# A nanobody against a DUF2007 domain-containing protein, one mutation at a time

The target is a DUF2007 domain-containing protein from Armatimonadota, and this is the sequence used: MRWRILGAEERSRIGQFVAVAVAGDDMTATLVRDYLRTHGVAANFPPVTYIFRVIPEGTHIWVHYDDEADALGLLRQLEMEWYTES

The starting binder is a nanobody, numbered sequentially along the chain shown: EVQLVESGGGLVQAGGSLRLSCAASGSLFNFIIVGWYRQAPGKQRVVVASITGSGIIGYSNSVKGRFTISRDNAKNTVYLQMNSLKPEDTAVYYCWLVSRGNDFYWGQGTQVTVSS

In silico complex, binder last:
Amino acid sequence: MRWRILGAEERSRIGQFVAVAVAGDDMTATLVRDYLRTHGVAANFPPVTYIFRVIPEGTHIWVHYDDEADALGLLRQLEMEWYTES
Amino acid sequence: EVQLVESGGGLVQAGGSLRLSCAASGSLFNFIIVGWYRQAPGKQRVVVASITGSGIIGYSNSVKGRFTISRDNAKNTVYLQMNSLKPEDTAVYYCWLVSRGNDFYWGQGTQVTVSS
């Protein structure tokens, strides 16, 4: 799986930010981040040290916690496009 | 074989318009997502606009209201109509495509130069 939405128990917080998705490669991570950005959600990659400590699976996409619900909705929409053939 | 070709760039005065084209082979046009990106000299490549296979469209804040992404299925082409161009829009513009096979494709880019 190229990327996935993080489950509720995986959505770690640091300060005002929460991880919402993880991607296994840099190109996929960039596209997922930029999908959010083109829909009005400021999305970023975490500091390198946090990636090393939390999930070895790949690059996490982080949003402000006020944007978490909107980000998840947008990511479910992208997930339907990416993984659903209908 | 060439799989994505960007075209339509050029030199234009501020306030002008250009239409960029991203022509794809027929097998790629059933895509997951196409994005237009741009890279100014010495800068990182940044997203400008995107369109999904089902037609969901998004824009960066810097181009909203000025740029329009669209597609023409008969020509296997995605377009970026750029209006009200500004000098800060000067960049090489790339289209990127994710196929249904989860492969990434991109062209060589097309130069857009906006003079003041």

Every structure and every verdict on binding here is a computed prediction, and no experiment stands behind any of them.

## CDR2 and CDR3 on the target's helices and loops

Take binder residue 56, in CDR2, and mutate isoleucine 56 to asparagine. Does this help or harm binding? Neither, really: the mutant is predicted to bind about as well as the starting design, which stays the best design so far. The isoleucine rests against the target's Gln77. The asparagine gives that up and hydrogen-bonds to the target's Tyr35 and His39 instead, while the binder's Val98 gains contact with Leu31. The new polar contacts probably make up for the lost packing.

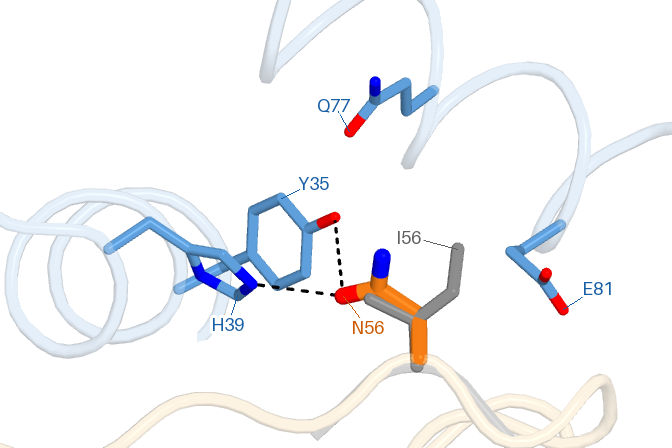
Close-up of isoleucine 56 to asparagine, with the old side chain in gray, the new one in orange and target residues Tyr35, His39, Gln77 and Glu81 in blue. In every panel, a dashed line is a polar contact in that particular model; a bond that most other predictions lack is treated as absent in the text.

Now move to CDR3. Is asparagine 102 to valine an upgrade or a downgrade? It is neither, a sideways move by prediction, and the best design so far is unchanged. The asparagine's backbone hydrogen-bonds to the target's Arg2, and its side chain lies against Arg2 and hydrogen-bonds to Trp82. Valine keeps the backbone bond and swaps the side-chain bond for nonpolar contact with Trp82. It seems that either kind of contact with this large aromatic residue will do.

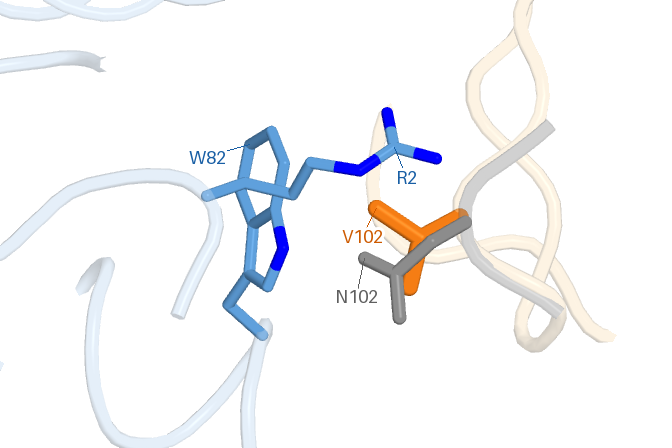
Close-up of asparagine 102 to valine, with target residues Arg2 and Trp82.

Two positions earlier in CDR3 sits arginine 100. Does mutating arginine 100 to leucine weaken binding? Yes, and the predicted loss is large, so the mutation is dropped. The arginine side chain hydrogen-bonds to the backbone of the target's Glu81. Leucine has a nonpolar side chain that cannot form such a bond, which is the likely problem. The model cannot place this mutant reliably on the target, so its new contacts can't be read.

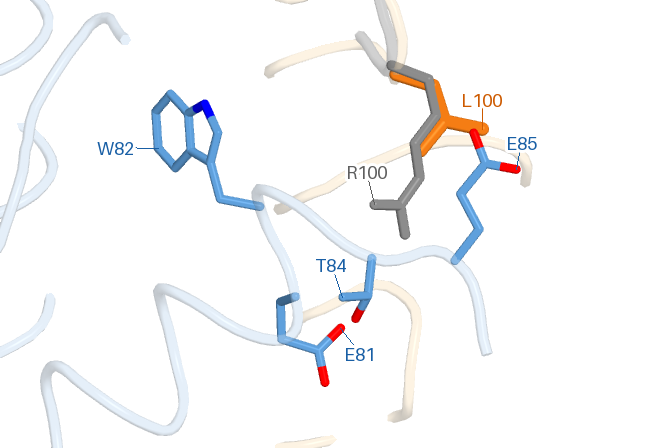
Close-up of arginine 100 to leucine, with target residues Glu81, Trp82, Thr84 and Glu85.

Glycine 58, in CDR2, has no side chain and only grazes the target's Thr38 and His39. In what direction, if any, would glycine 58 to serine move binding? Downward, and by a lot, according to the prediction; the glycine stays. Serine is a small residue, yet here too the model finds no dependable placement for the mutant. One cautious inference is that there is little room at this spot for any side chain.

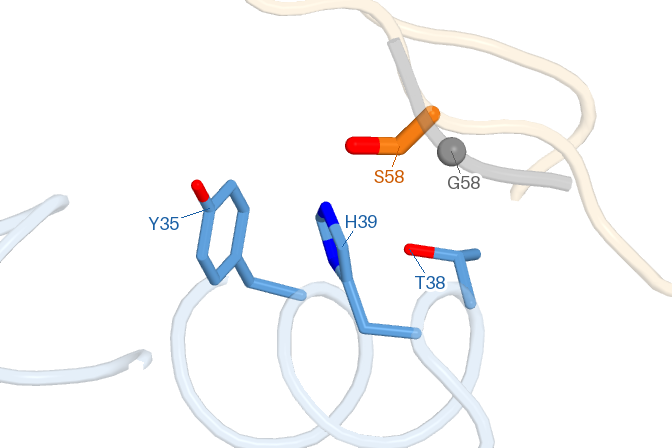
Close-up of glycine 58 to serine, with target residues Tyr35, Thr38 and His39.

Back at residue 56, compare the isoleucine 56 to proline mutant with the best design so far: which is expected to bind more tightly? The best design so far does, by a plain margin, and it keeps its isoleucine. Proline loses the contact with Gln77 and settles on nothing else. Asparagine at the same position also leaves Gln77, but it finds hydrogen bonds in exchange. Proline's side chain has no polar group to do that with, which may be why it fares worse.

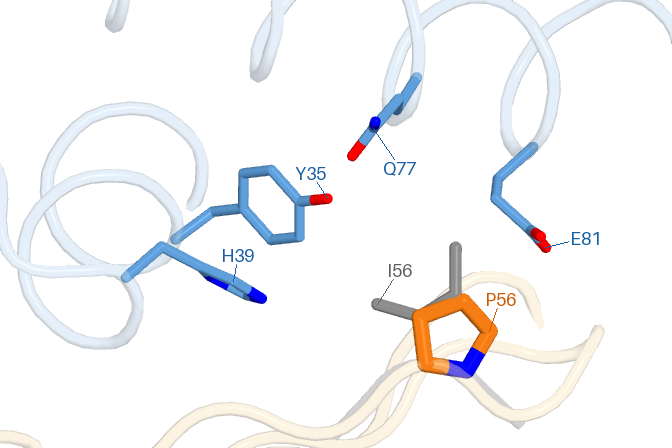
Close-up of isoleucine 56 to proline, with target residues Tyr35, His39, Gln77 and Glu81.

Phenylalanine 104, near the end of CDR3, reaches the target's Arg2, Met27, Thr28 and Leu31. True or false: phenylalanine 104 to tryptophan strengthens binding? False; predicted binding is essentially unchanged, and the phenylalanine stays. Tryptophan holds on to Arg2 and Met27, loses Thr28 and Leu31, and picks up Asp25. One large aromatic side chain replaces another, and the gains and losses appear to balance.

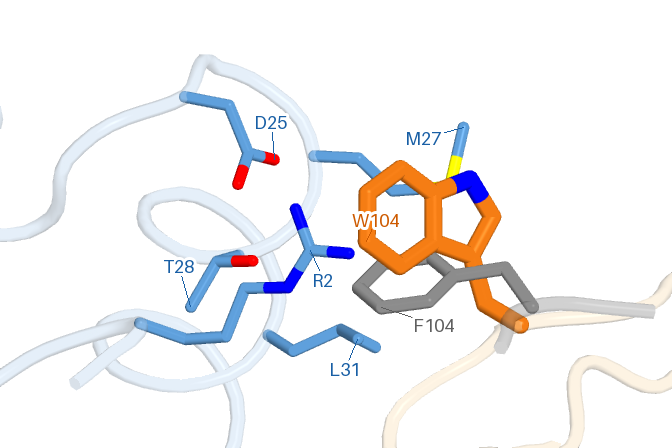
Close-up of phenylalanine 104 to tryptophan, with target residues Arg2, Asp25, Met27, Thr28 and Leu31.

## The edge around Glu81

Serine 54, in CDR2, faces the target's Glu81. Does serine 54 to arginine help or harm? It helps: the mutant is predicted to bind better, and it becomes the best design so far. Serine hydrogen-bonds to Glu81 through both its backbone and its side chain. Arginine keeps the backbone bond, and its side chain lies against Glu81 and forms a salt bridge with it. It also hydrogen-bonds to Thr84 and to the backbone of Met80. A long, positively charged side chain plausibly suits a negatively charged residue like Glu81.

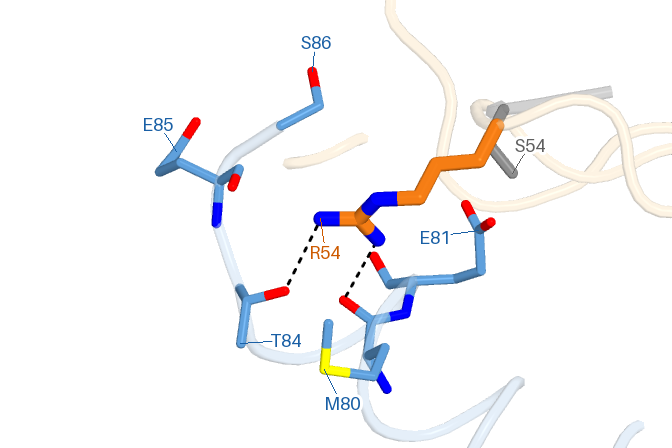
Close-up of serine 54 to arginine, with target residues Met80, Glu81, Thr84, Glu85 and Ser86.

With arginine 54 in place, return to residue 100 in CDR3. Is arginine 100 to lysine an upgrade or a downgrade? Neither; the two are modelled as equivalent, and the arginine stays. In this design the arginine's side chain hydrogen-bonds to the backbones of both Glu81 and Thr84. Lysine keeps only the Glu81 bond, while the binder's Arg54 gains contact with Met80. Lysine, unlike leucine, can still form a hydrogen bond here, which probably explains why it is tolerated.

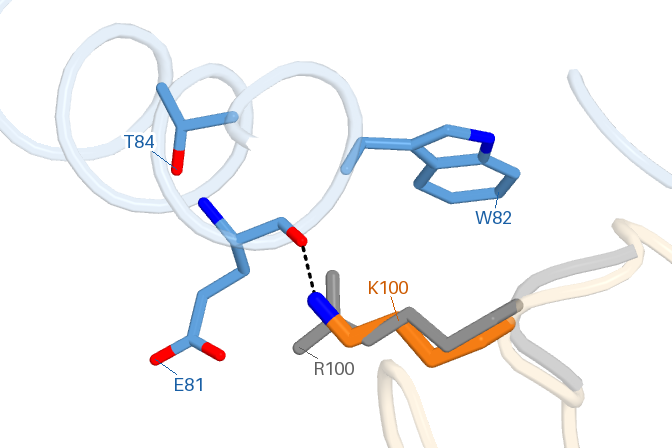
Close-up of arginine 100 to lysine, with target residues Glu81, Trp82 and Thr84.

Valine 98, also in CDR3, rests against the target's Trp82. Does valine 98 to glycine weaken binding? Yes, it is expected to, plainly though not drastically, so the valine stays. Glycine makes no steady contact with the target. With no side chain, it has nothing to lay against Trp82, and that loss of nonpolar contact is the likely cause.

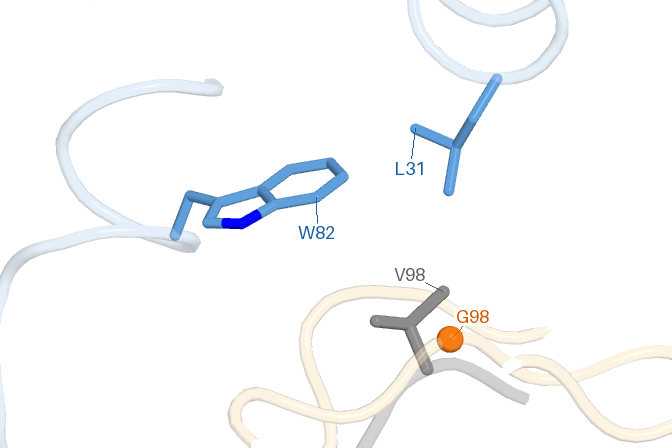
Close-up of valine 98 to glycine, with target residues Leu31 and Trp82.

## CDR1 and its neighbors

Isoleucine 32, in CDR1, lies against the target's Glu81 and Trp82. In what direction would isoleucine 32 to glutamate move binding? Sharply downward, by prediction, and the mutation is not kept. The model has no trustworthy placement for this mutant, so there are no new contacts to compare. Still, the mutation puts a negative charge where the isoleucine had been touching a negatively charged glutamate, and repulsion between the two is a reasonable suspicion.

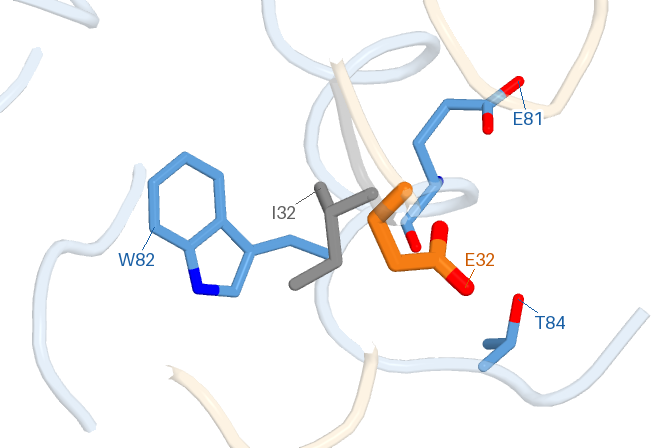
Close-up of isoleucine 32 to glutamate, laid onto the earlier design's pose, with target residues Glu81, Trp82 and Thr84.

Consider CDR2's arginine 54 again. Compare the arginine 54 to asparagine mutant with the best design so far: which is predicted to bind more tightly? The best design so far, plainly, so the arginine stays. Asparagine keeps the backbone hydrogen bond to Glu81, and its side chain bonds to and touches the same residue. What disappears is the salt bridge, along with the bonds to Thr84 and the backbone of Met80. The binder's Thr52 also loses its hydrogen bond to Glu81. A shorter, uncharged side chain seems a poor substitute here.

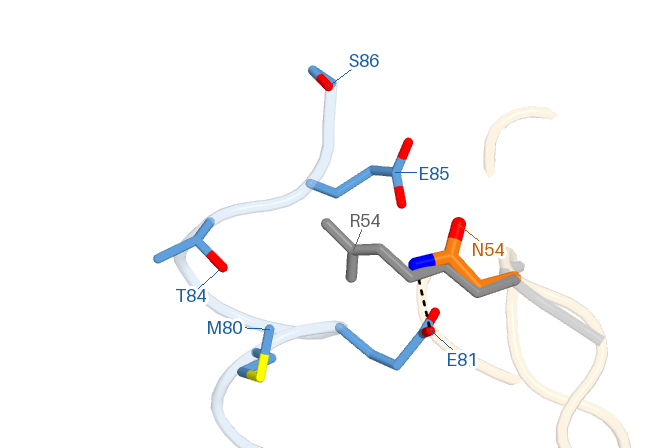
Close-up of arginine 54 to asparagine, with target residues Met80, Glu81, Thr84, Glu85 and Ser86.

In CDR3, phenylalanine 104 now sits against the target's Met27, Thr28 and Leu31. True or false: phenylalanine 104 to tyrosine strengthens binding? True, binding is predicted to improve, and this mutant becomes the best design so far. Tyrosine touches the same three residues and adds a hydrogen bond to Thr28. It keeps the aromatic ring and brings a hydroxyl group, so the extra bond is the likely source of the gain.

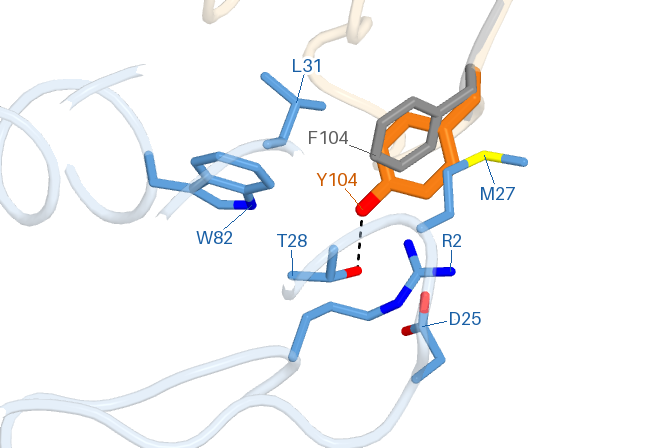
Close-up of phenylalanine 104 to tyrosine, with target residues Arg2, Asp25, Met27, Thr28, Leu31 and Trp82.

Does isoleucine 32 to phenylalanine, in CDR1, help or harm? It harms, and the predicted drop is large; the isoleucine stays. Phenylalanine touches the same target residues, Glu81 and Trp82. The damage shows up next door in CDR3, where Val98 loses its contact with Trp82 and Arg100 loses its hydrogen bond to the backbone of Glu81. The bulkier ring may be disturbing these neighbors.

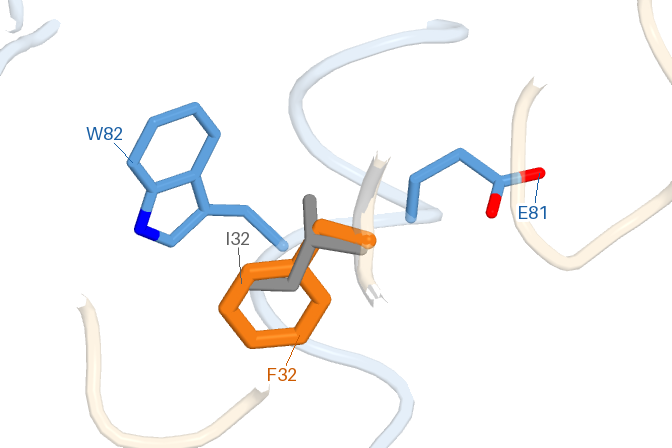
Close-up of isoleucine 32 to phenylalanine, with target residues Glu81 and Trp82.

## CDR2, CDR3 and the outer positions

Threonine 52, in CDR2, touches the target's Glu81 and hydrogen-bonds to it. Is threonine 52 to arginine an upgrade or a downgrade? A downgrade, by a plain margin in the prediction, so the threonine stays. This may surprise you, because arginine forms a salt bridge with Glu81, hydrogen-bonds to Tyr35 and lies against Tyr35, Gln77 and Leu78. The binder's Ser50 even gains contact with Thr38. The contacts don't explain the result. They do show that a longer list of contacts need not mean a better prediction.

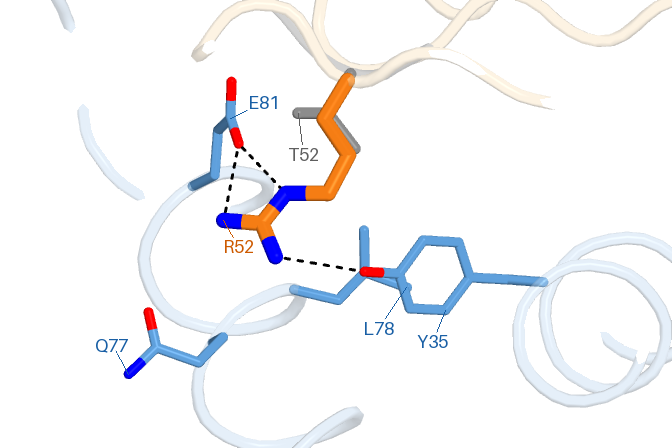
Close-up of threonine 52 to arginine, with target residues Tyr35, Gln77, Leu78 and Glu81.

Does tyrosine 104 to aspartate, in CDR3, weaken binding? No, predicted binding looks about the same, and the tyrosine stays. Aspartate keeps contact with Met27 but loses Leu31 and Thr28, including the hydrogen bond. Elsewhere in the binder, Trp96 gains Thr30 and Val98 gains Met27, while Ile33 loses Tyr35 and Val98 loses Trp82. The rearrangement may compensate in part, but the contacts don't clearly account for so even a result.

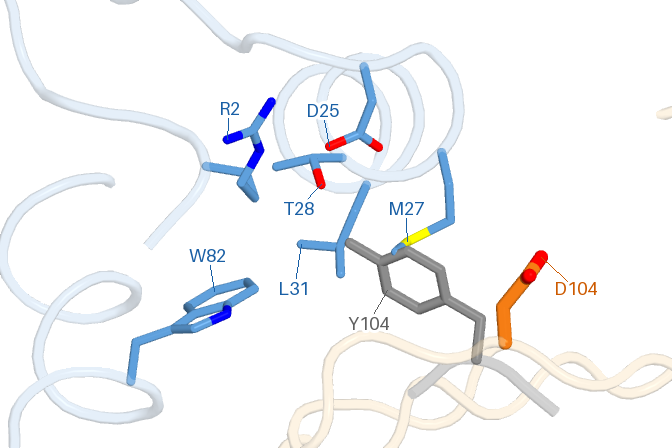
Close-up of tyrosine 104 to aspartate, with target residues Arg2, Asp25, Met27, Thr28, Leu31 and Trp82.

Asparagine 30, in CDR1, makes no lasting contact with the target. In what direction would asparagine 30 to tyrosine move binding? In no clear direction: the prediction stays put, and so does the asparagine. The larger aromatic side chain finds no stable partner on the target either, which fits the flat result.

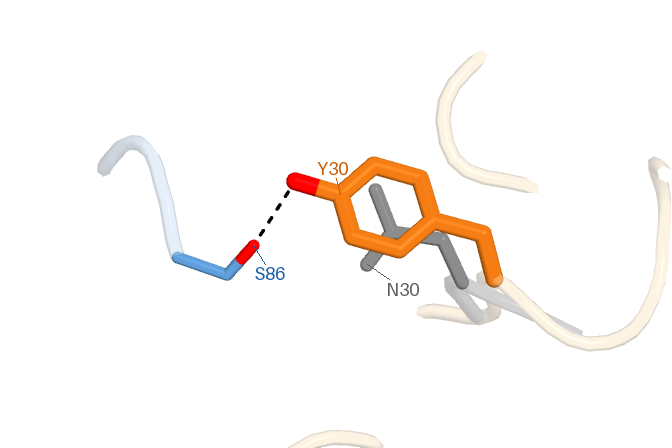
Close-up of asparagine 30 to tyrosine, with target residue Ser86.

Glycine 58 to serine can be tried again, now that residues 54 and 104 have changed. Which is predicted to bind more tightly, this mutant or the best design so far? The best design so far, by a large margin, and the glycine stays. This time the model does show contacts: serine hydrogen-bonds to Thr38. Meanwhile the binder's Ile33 loses Tyr35, and Tyr59 loses its backbone-to-backbone bond with Thr38. The added side chain may be crowding its surroundings, at a cost one new bond does not repay.

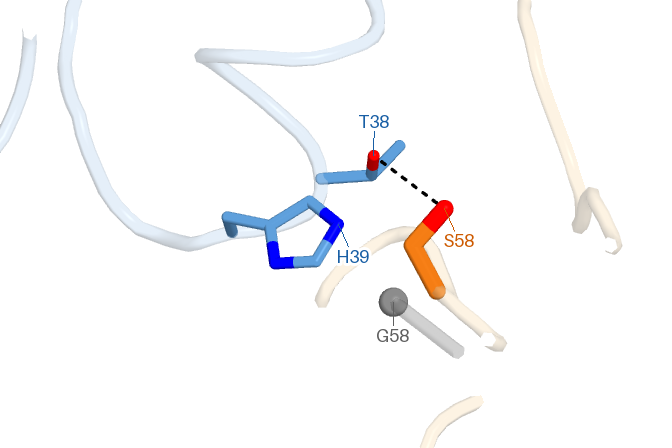
Close-up of glycine 58 to serine in the later design, with target residues Thr38 and His39.

Next to it in CDR2 is tyrosine 59. True or false: tyrosine 59 to leucine strengthens binding? False; binding is predicted to be essentially unchanged, and the tyrosine stays. Both residues make the same backbone-to-backbone hydrogen bond with the target's Thr38. Since the side chain takes no part in that bond, its identity seems to matter little.

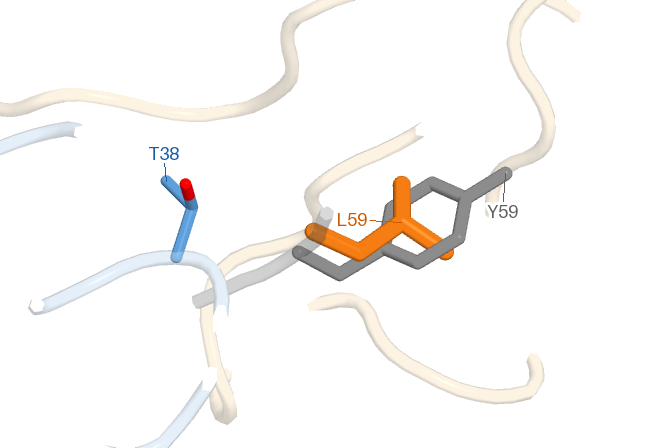
Close-up of tyrosine 59 to leucine, with target residue Thr38.

In CDR3, valine 98 now touches both Leu31 and Trp82 of the target. Does valine 98 to leucine help or harm? It helps: the mutant is predicted to bind better, and it becomes the best design so far. Leucine touches the same two residues, so no new partner explains the gain. Leucine is slightly larger and just as nonpolar, and may simply fill the space beside them better.

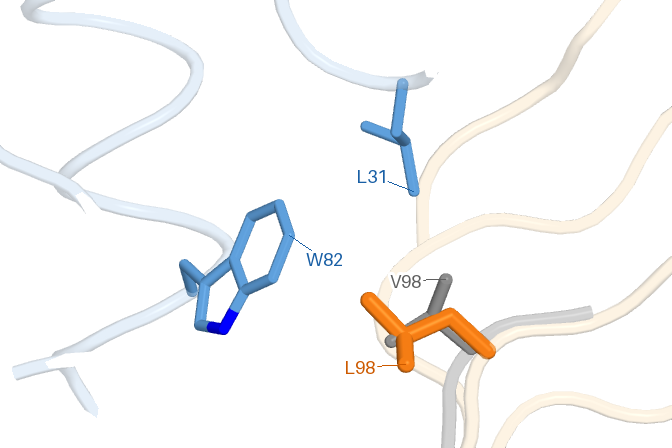
Close-up of valine 98 to leucine, with target residues Leu31 and Trp82.

That mutant is the overall best, carrying arginine 54, tyrosine 104 and leucine 98, and it is predicted to bind far better than the starting nanobody: EVQLVESGGGLVQAGGSLRLSCAASGSLFNFIIVGWYRQAPGKQRVVVASITGRGIIGYSNSVKGRFTISRDNAKNTVYLQMNSLKPEDTAVYYCWLLSRGNDYYWGQGTQVTVSS

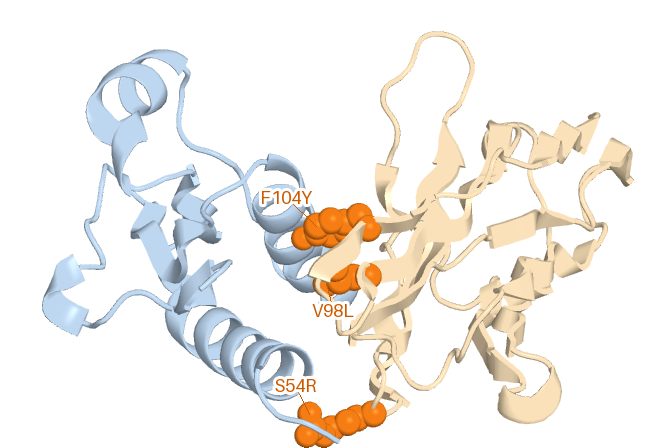
The whole final complex, with the target in pale blue, the binder in pale orange and the side chains that differ from the start as orange spheres.

## What this target wants from a binder

The predictions favor a binder that matches each part of this surface with its own chemistry. Around Glu81, they favor a long, positively charged side chain at position 54, where arginine does better than serine or asparagine. Position 100 needs a side chain that can hydrogen-bond to the backbone of Glu81: arginine and lysine serve equally well, and leucine does badly. Charge alone is no guarantee, since arginine at position 52 is predicted to be worse than threonine.

Beside Leu31 and Trp82, position 98 favors a nonpolar side chain, with leucine ahead of valine and glycine behind. Position 32 favors isoleucine; both a negative charge and a bulkier aromatic ring are predicted to be costly there.

Near Met27 and Thr28, tyrosine at position 104 improves on phenylalanine, probably by adding a hydrogen bond. Aspartate scores much like tyrosine, though, so an aromatic residue is a sensible choice here and not a proven need.

Position 58 should stay glycine, as serine is strongly disfavored in two different versions of the binder. Position 56 accepts isoleucine or asparagine but not proline. Positions 30, 59 and 102 tolerate the single change tried at each, so they offer some freedom. At 59 and 102, the backbone bonds to Thr38 and Arg2 survive the change and look worth preserving.